Antibody recognition of a helical face on a heavy metal-binding domain-containing protein

A glutamate projects from a helix of the target, flanked in sequence by an isoleucine and an arginine. Both chains of the starting antibody Fv meet at this residue. The target is a heavy metal-binding domain-containing protein from Lactobacillaceae, possibly represented here by a single domain.

Target sequence: MFLTTGEINRTYTIKGIVNATVKKELTSDQLDQVDEFDDLYTEVKGKLIERAVAKGGEGIIAVRFEPQVVRVSVGPKYLMLHGYGTVIGFPRK

Starting design: VH: QVQLVQSGAEVKKPGASVKVSCKASGYTFTSYYMNWMRQAPGQGLEWMGWIDAEDGATTYADKFQGRVTFTLDTSISTAYMELSRLRSDDTAVYYCARDDDPNSPSYPYYWGQGTLVTVSS VL: DVVMTQSPLSLPVTLGQPASISCRSSQSFDSPDGVLLIHWYLQKPGQSPQLLIYLVKMRFSGVPDRFSGSGSGTDFTLKISRVEAEDVGVYYCMQGMQRPQTFGQGTKLEIK

Co-folded model of the target and the binder:
């Protein structure tokens, strides 16, 4: 299973769109801690791959990520990370 | 809080069938897949398959194809696993488990307490 | 089916000492981004399995930082930096990269 933000130059079939969203609560100084954001990418990629495997996929192309800082009312701030892409399979092995 | 409560232990003779129930609470039952695993005494875990609680679609591991049936009763948030033509090597603890992802069957995360099925002649 | 082979199958450890459990797959799981659906479970005596590590290296919520995971390709490792009495049980690796999902045969960790 592979992910790419681009396209590939091989014959493939489209198996649908996958998307996933993860979040992390932010404390006041965490925006300076790059490694904590990398874990969110690991989490969302894992969910995308899980969902692609469920569709019988072999790869995900045109992957995009959308980071977002949100607060709902008086609650804490969150970093949200949306990921999505197109699940593909390869014709006959 | 998510809970999966399974039916009690059963003793069966070879050739019989067993039906294990798994009652779910604390989440929207129809939004998730339900996995079934088993564990023979002193041995490791074995994945039996899953059912999509939304539409009843099933996937069975090849070893159990033709002998196992997964069903649902969504009105009481309950999943069932029925294993037929029991053999002594079907003696095991049977587990239901839900993953943490509503959109795909992947990794057992919330587990039932297990149901011992003993098959003896 | 992908076979996951654990080593050792029995692991007696002195309290406070490190432990290491290996899991080897019958097929290489290459991912250009290094994200692999390789997970570790602990089954304590008389209990259902519980998730410890997911995606090779991510600790599940509430899991102490003395647990760590690593690996790529065919070779994956769970490490415990200092074994405590509560760590006793059987450890399983699991792969979700190919259907059907498969578990390793288990490693029984016990205090000697």
């Amino acid at each position: 299973m592979f992910l790419t933000t681009g396209e590939i130059n091989r014959t493939y079939t489209i198996k649908g769109i996958v998307n996933a969203t993860v979040k992390k609560e932010l404390t006041s100084d965490q925006l300076d801690q790059v490694d904590e954001f990398d874990d969110l990418y690991t989490e969302v990629k894992g969910k995308l791959i899980e969902r692609a495997v469920a569709k019988g996929g072999e790869g995900i192309i045109a992957v995009r990520f959308e980071p977002q800082v949100v607060r709902v009312s008086v609650g804490p701030k969150y970093l949200m990370l949306h990921g999505y892409g197109t699940v593909i399979g390869f014709p006959r092995k | 809080q998510v809970q999966l409560v399974q039916s009690g232990a059963e003793v069966k003779k070879p050739g019989a069938s067993v039906k294990v129930s798994c009652k779910a609470s604390g989440y929207t039952f129809t939004s998730y897949y339900m996995n079934w695993m088993r564990q023979a005494p002193g041995q490791g875990l074995e994945w039996m398959g899953w059912i999509d609680a939304e539409d009843g679609a099933t996937t069975y591991a090849d070893k159990f194809q033709g002998r196992v049936t997964f069903t649902l009763d969504t009105s009481i948030s309950t999943a069932y696993m029925e294993l037929s033509r029991l053999r002594s090597d079907d003696t095991a603890v049977y587990y239901c488990a839900r993953d943490d992802d509503p959109n795909s069957p992947s990794y057992p995360y919330y587990w039932g307490q297990g149901t011992l099925v003993t098959v003896s002649s | 089916d992908v076979v996951m082979t654990q080593s050792p199958l029995s692991l007696p450890v002195t309290l406070g000492q490190p432990a290491s459990i290996s899991c080897r797959s019958s097929q290489s799981f290459d991912s250009p981004d290094g994200v692999l659906l390789i997970h570790w479970y602990l089954q304590k005596p008389g209990q259902s399995p519980q998730l410890l590590i997911y995606l090779v290296k991510m600790r599940f919520s509430g899991v102490p930082d003395r647990f760590s995971g690593s690996g790529s390709g065919t070779d994956f490792t769970l490490k415990i930096s200092r074994v405590e009495a509560e760590d006793v049980g059987v450890y399983y690796c699991m792969q979700g990269m190919q259907r059907p999902q498969t578990f390793g045969q288990g490693t029984k960790l016990e205090i000697k």

All structures, and all judgments of whether an edit strengthens, weakens or maintains binding, come from computation rather than measurement. Binder residues are marked HC (heavy chain) or LC (light chain), and unmarked residues belong to the target. Numbering is sequential along each chain and follows no antibody scheme.

The first variant carries LC L37K in CDR-L1, where the leucine rests against Ile49 and Glu50. Predicted affinity is far lower than for the starting design, and no reliable binding pose emerges. Although lysine could in principle pair with Glu50, it probably pays too much to bury its charge beside Ile49.

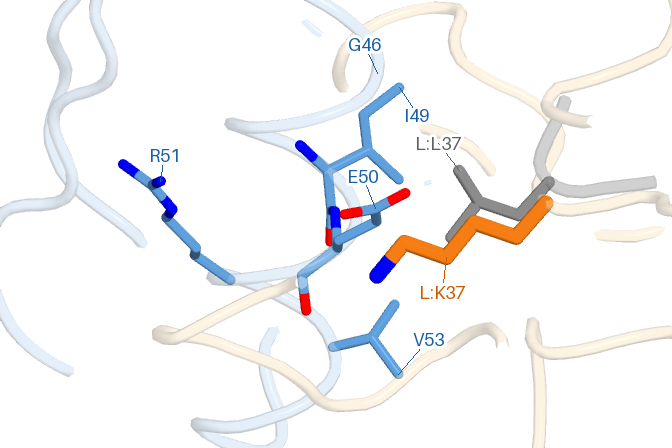
LC L37K is laid onto the earlier pose near Gly46, Ile49 and Glu50, with the old side chain gray, the new one orange and target residues blue. In every panel, a dashed line is a polar contact in that particular model; only those that persist from model to model count as bonds in the text.

The second variant combines HC S104Y, LC L37D and LC M97F. HC Ser104 lies against Arg51, LC Leu37 meets Ile49 and Glu50, and LC Met97 grazes Met1 and Val53. This is a much poorer predicted binder, which the model cannot place with confidence. An aspartate beside Glu50 is a plausible cause, but the three edits cannot be separated.

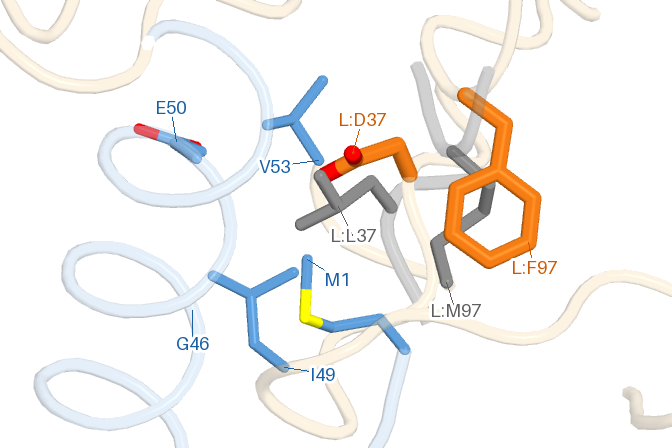
LC L37D and LC M97F are laid onto the earlier pose beside Met1, Ile49, Glu50 and Val53.

HC S106F replaces a CDR-H3 serine that contacts Glu50 and hydrogen-bonds to it. Computed binding goes down, and the pose becomes uncertain. Phenylalanine lacks the hydroxyl and may also be too bulky for this spot.

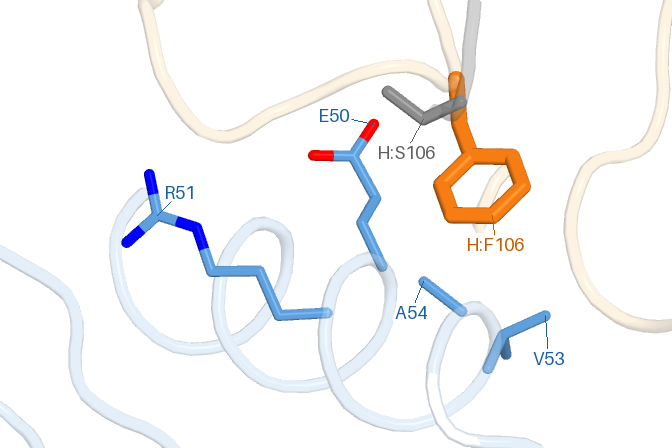
HC S106F is shown with Glu50, Arg51, Val53 and Ala54.

LC Y54V alters a framework tyrosine that leans on Glu43 and forms a hydrogen bond with it. The variant is less likely to bind, by the model, and has no dependable pose. Valine presumably offers neither the reach nor the polar tip that suits this glutamate.

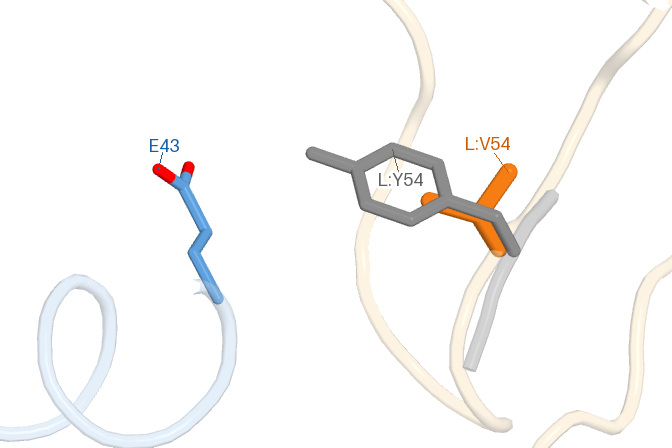
LC Y54V is shown with Glu43.

LC D33L exchanges a CDR-L1 aspartate that forms a salt bridge with Lys45. The result is expected to be a far weaker binder, so the starting design remains the best design so far. No trustworthy pose is available, but leaving Lys45 without its countercharge is the likely cost.

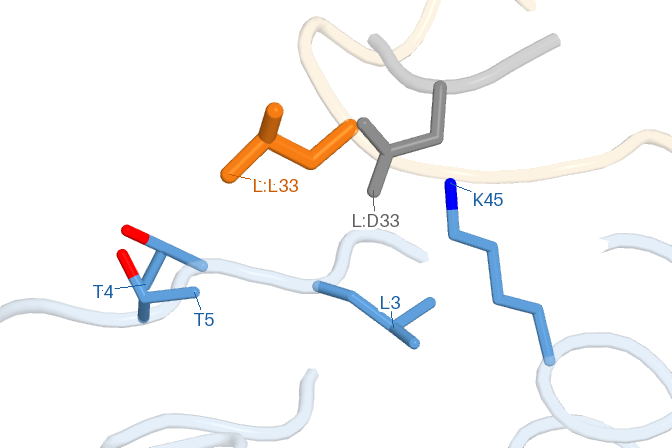
LC D33L is shown with Leu3, Thr4, Thr5 and Lys45.

LC P32G changes the neighbouring proline, which sits against Phe2. Computed binding goes up, and the edit is carried forward. The glycine has no lasting contact of its own, but LC Ser31 gains a backbone-to-backbone hydrogen bond with Leu3, and LC Asp33 now packs against Lys45. Removing the proline ring may free the loop to settle along the target's N-terminal strand.

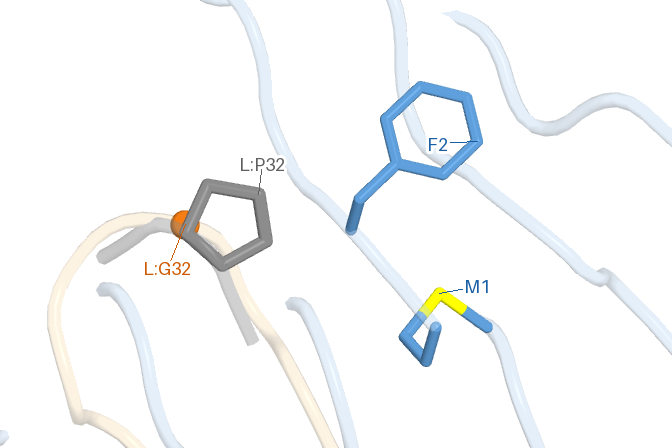
LC P32G is shown with Met1 and Phe2.

On this background, LC M58F replaces a CDR-L2 methionine that lies across Asp39 and Thr42. Predicted affinity is lower than for the best design so far. Phenylalanine touches the same two residues, so the contacts do not explain the decline.

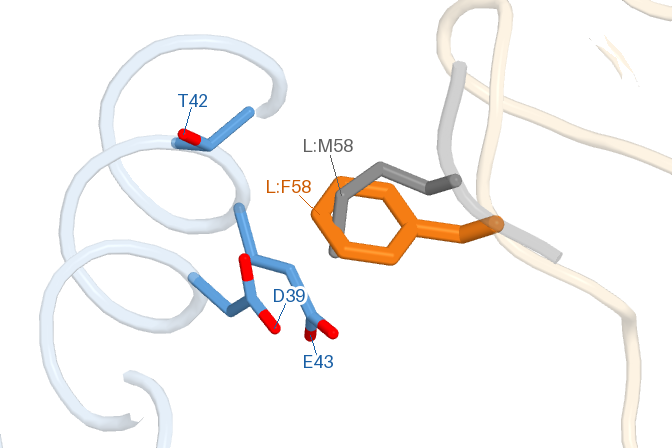
LC M58F is shown with Asp39, Thr42 and Glu43.

HC Y107H, LC M58L and LC R99K are tried together. Beforehand, HC Tyr107 brushes Glu50, LC Met58 covers Asp39 and Thr42, and LC Arg99 just reaches Val53. The combination is a poorer predicted binder. Yet the histidine hydrogen-bonds to Glu50, the leucine adds Glu43 to its contacts, and the lysine skims Val53 and Ala54. Added contacts evidently need not improve a prediction, and these do not reveal which edit is responsible.

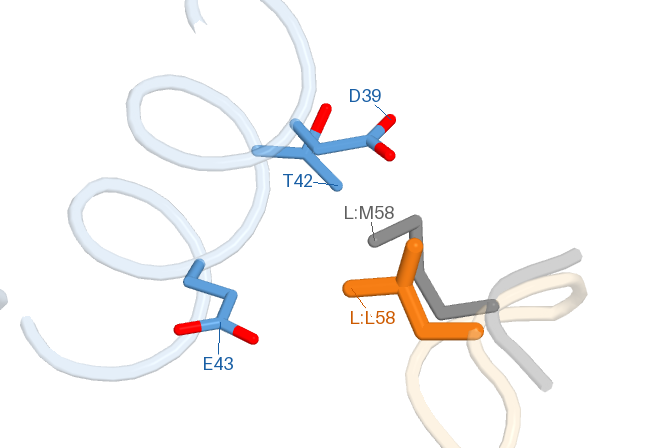
LC M58L is shown with Asp39, Thr42 and Glu43.

The next variant joins HC N103D, HC S106V and LC D30L. HC Asn103 has no consistent partner on the target, HC Ser106 rests on Glu50, and LC Asp30 lightly touches Met1 and Phe2. Computed binding goes down sharply. The new aspartate forms a salt bridge with Lys23, the valine meets Lys47 and Glu50, and the leucine's backbone hydrogen-bonds to that of Met1. However, LC Ser31 loses its bond to Leu3, and LC Val35 leaves Thr42. A shifted CDR-L1 may outweigh the gains, although no single edit can be blamed.

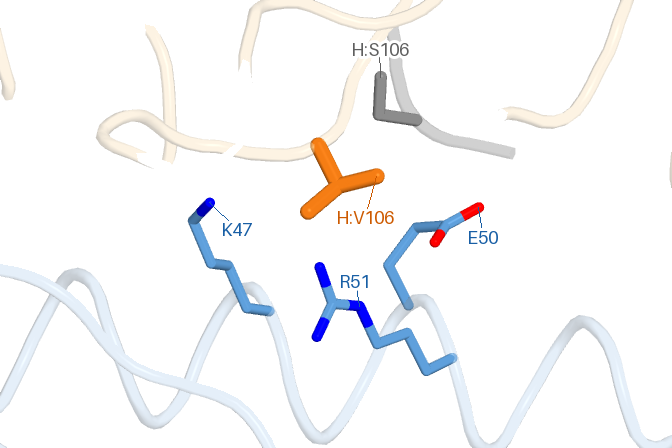
HC S106V is shown with Lys47, Glu50 and Arg51.

LC S31D, LC L37Y and LC L55K form another set. LC Ser31 makes the backbone bond to Leu3, LC Leu37 spans Gly46, Ile49 and Glu50, and LC Leu55 lies on Thr42 and Gly46. By the model, this variant is far less likely to bind, and its placement is unresolved. Because Gly46 has no side chain, the two leucines can approach the helix closely, and a large ring or a charge may fit poorly there. The contribution of each edit is unknown.

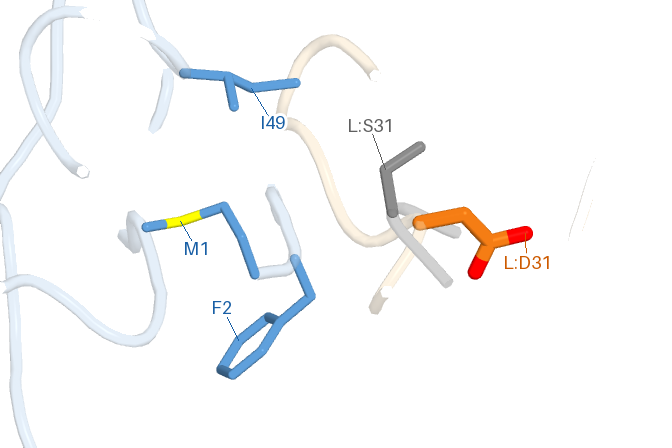
LC S31D is laid onto the earlier pose beside Met1, Phe2 and Ile49.

HC D52N converts a CDR-H2 aspartate with no stable target contact into its neutral amide. Predicted affinity is higher, and the edit joins LC P32G in the best design so far. The asparagine makes no stable contact either, so the contacts offer no explanation. An indirect effect on charge balance or loop shape is possible.

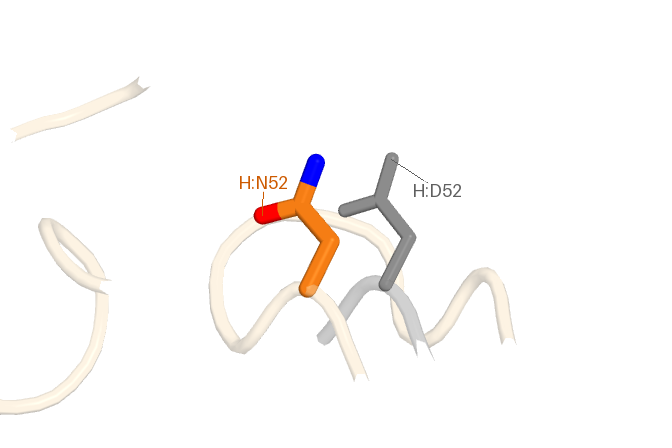
HC D52N is shown with no target residue close enough to be drawn.

LC Y54P returns to the tyrosine that packs against Glu43 and hydrogen-bonds to it. This variant is expected to be a much weaker binder. Proline makes no sustained contact with the target, and LC Met58 loses its hold on Asp39. Together with the valine result, this suggests that the tyrosine's interaction with Glu43 matters, and proline may additionally distort the backbone leading into CDR-L2.

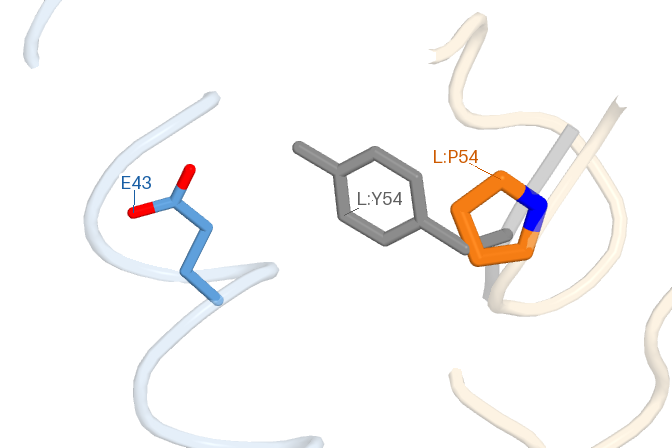
LC Y54P is shown with Glu43.

Another variant brings together HC N103D, HC Y107K and LC M58L. In the best design so far, HC Asn103 lacks a steady partner, HC Tyr107 lies against Glu50, and LC Met58 contacts Asp39 and Thr42. Computed binding goes down. The aspartate packs and forms a salt bridge with Arg51, the lysine only grazes Glu50, and the leucine trades Asp39 for Glu43. HC Ser104 gains packing and a hydrogen bond to the Glu50 backbone, while HC Asp99 brings a like charge near Glu50. Every variant that replaces LC Met58 has declined, which casts suspicion on that edit without proving it responsible here.

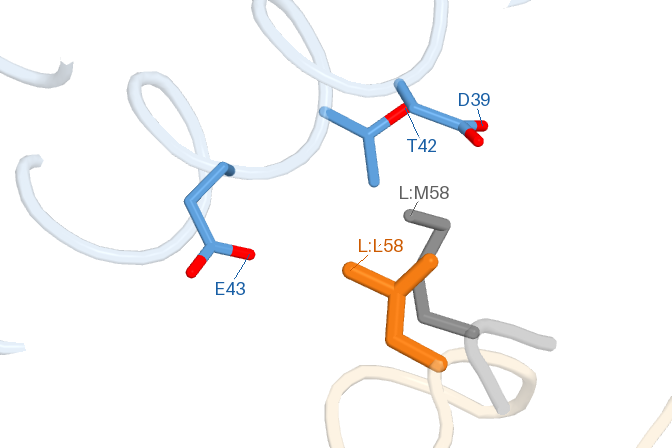
LC M58L is shown with Asp39, Thr42 and Glu43.

HC N103D and HC Y107K are then paired with LC R99L. The two HC positions start as before, and LC Arg99 in CDR-L3 makes glancing contact with Val53 and Ala54. Predicted affinity is essentially unchanged, and the edits are not kept. The leucine settles on Val53, the aspartate touches Arg51 without a salt bridge, and the lysine again scarcely reaches Glu50. HC Ser104 now packs against Glu50, with HC Asp99 close by, so added packing and charge repulsion may cancel.

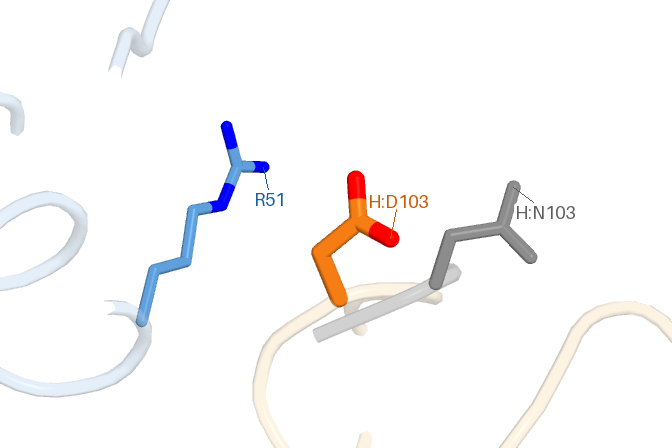
HC N103D is shown beside Arg51, with the old binder laid onto the new pose.

A related variant carries HC Y107K, HC P108N and LC R99L. HC Tyr107 starts against Glu50, HC Pro108 has no regular target contact, and LC Arg99 skims Val53 and Ala54. This is a better predicted binder, and all three edits are kept. The lysine now forms a salt bridge with Glu50, the leucine packs against Val53, and the asparagine finds no steady partner. HC Ser106 gains a hydrogen bond to Glu50 and HC Trp50 meets Ala54, although HC Asp99 again approaches Glu50. Replacing the proline may let CDR-H3 aim the lysine at the glutamate. However, this variant also retains HC Asn103, unlike the preceding one, so the credit belongs to the combination.

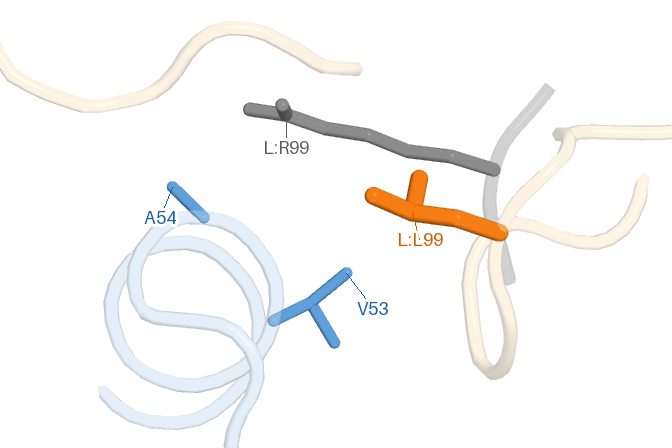
LC R99L is shown with Val53 and Ala54.

The best design overall thus carries LC P32G, LC R99L, HC D52N, HC Y107K and HC P108N. It is expected to be a far stronger binder than the starting design, and its interface is modelled with moderate confidence.

Final design: VH: QVQLVQSGAEVKKPGASVKVSCKASGYTFTSYYMNWMRQAPGQGLEWMGWINAEDGATTYADKFQGRVTFTLDTSISTAYMELSRLRSDDTAVYYCARDDDPNSPSKNYYWGQGTLVTVSS VL: DVVMTQSPLSLPVTLGQPASISCRSSQSFDSGDGVLLIHWYLQKPGQSPQLLIYLVKMRFSGVPDRFSGSGSGTDFTLKISRVEAEDVGVYYCMQGMQLPQTFGQGTKLEIK

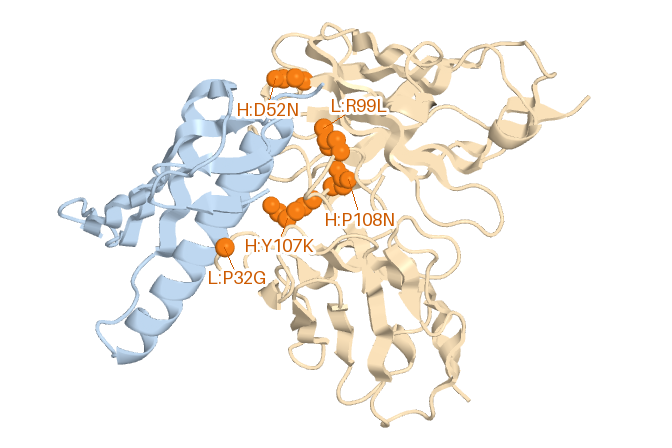
The whole final complex is shown with the target pale blue, the binder pale orange and the side chains that differ from the start as orange spheres.

The predictions favor aliphatic side chains over the helical strip formed by Thr42, Gly46 and Ile49, supplied by LC Val35, LC Leu37 and LC Leu55. LC Met58 extends this cover to Asp39, and LC Leu99 extends it to Val53. The surrounding charges call for complementary partners: an acid at LC Asp33 for Lys45, the hydroxyl of LC Tyr54 for Glu43, and the small donor HC Ser106 for Glu50. HC Lys107 also pairs with Glu50, though only in the variant containing HC Asn108. HC Asp101, which was never varied, bridges to Lys47 and Arg51.

The predictions also favor the flexible LC Gly32, which accompanies the backbone bond from LC Ser31 to Leu3, and the neutral HC Asn52. They disfavor a charge in place of LC Leu37, a hydrophobic residue in place of LC Asp33 or HC Ser106, and every replacement tried for LC Tyr54 and LC Met58.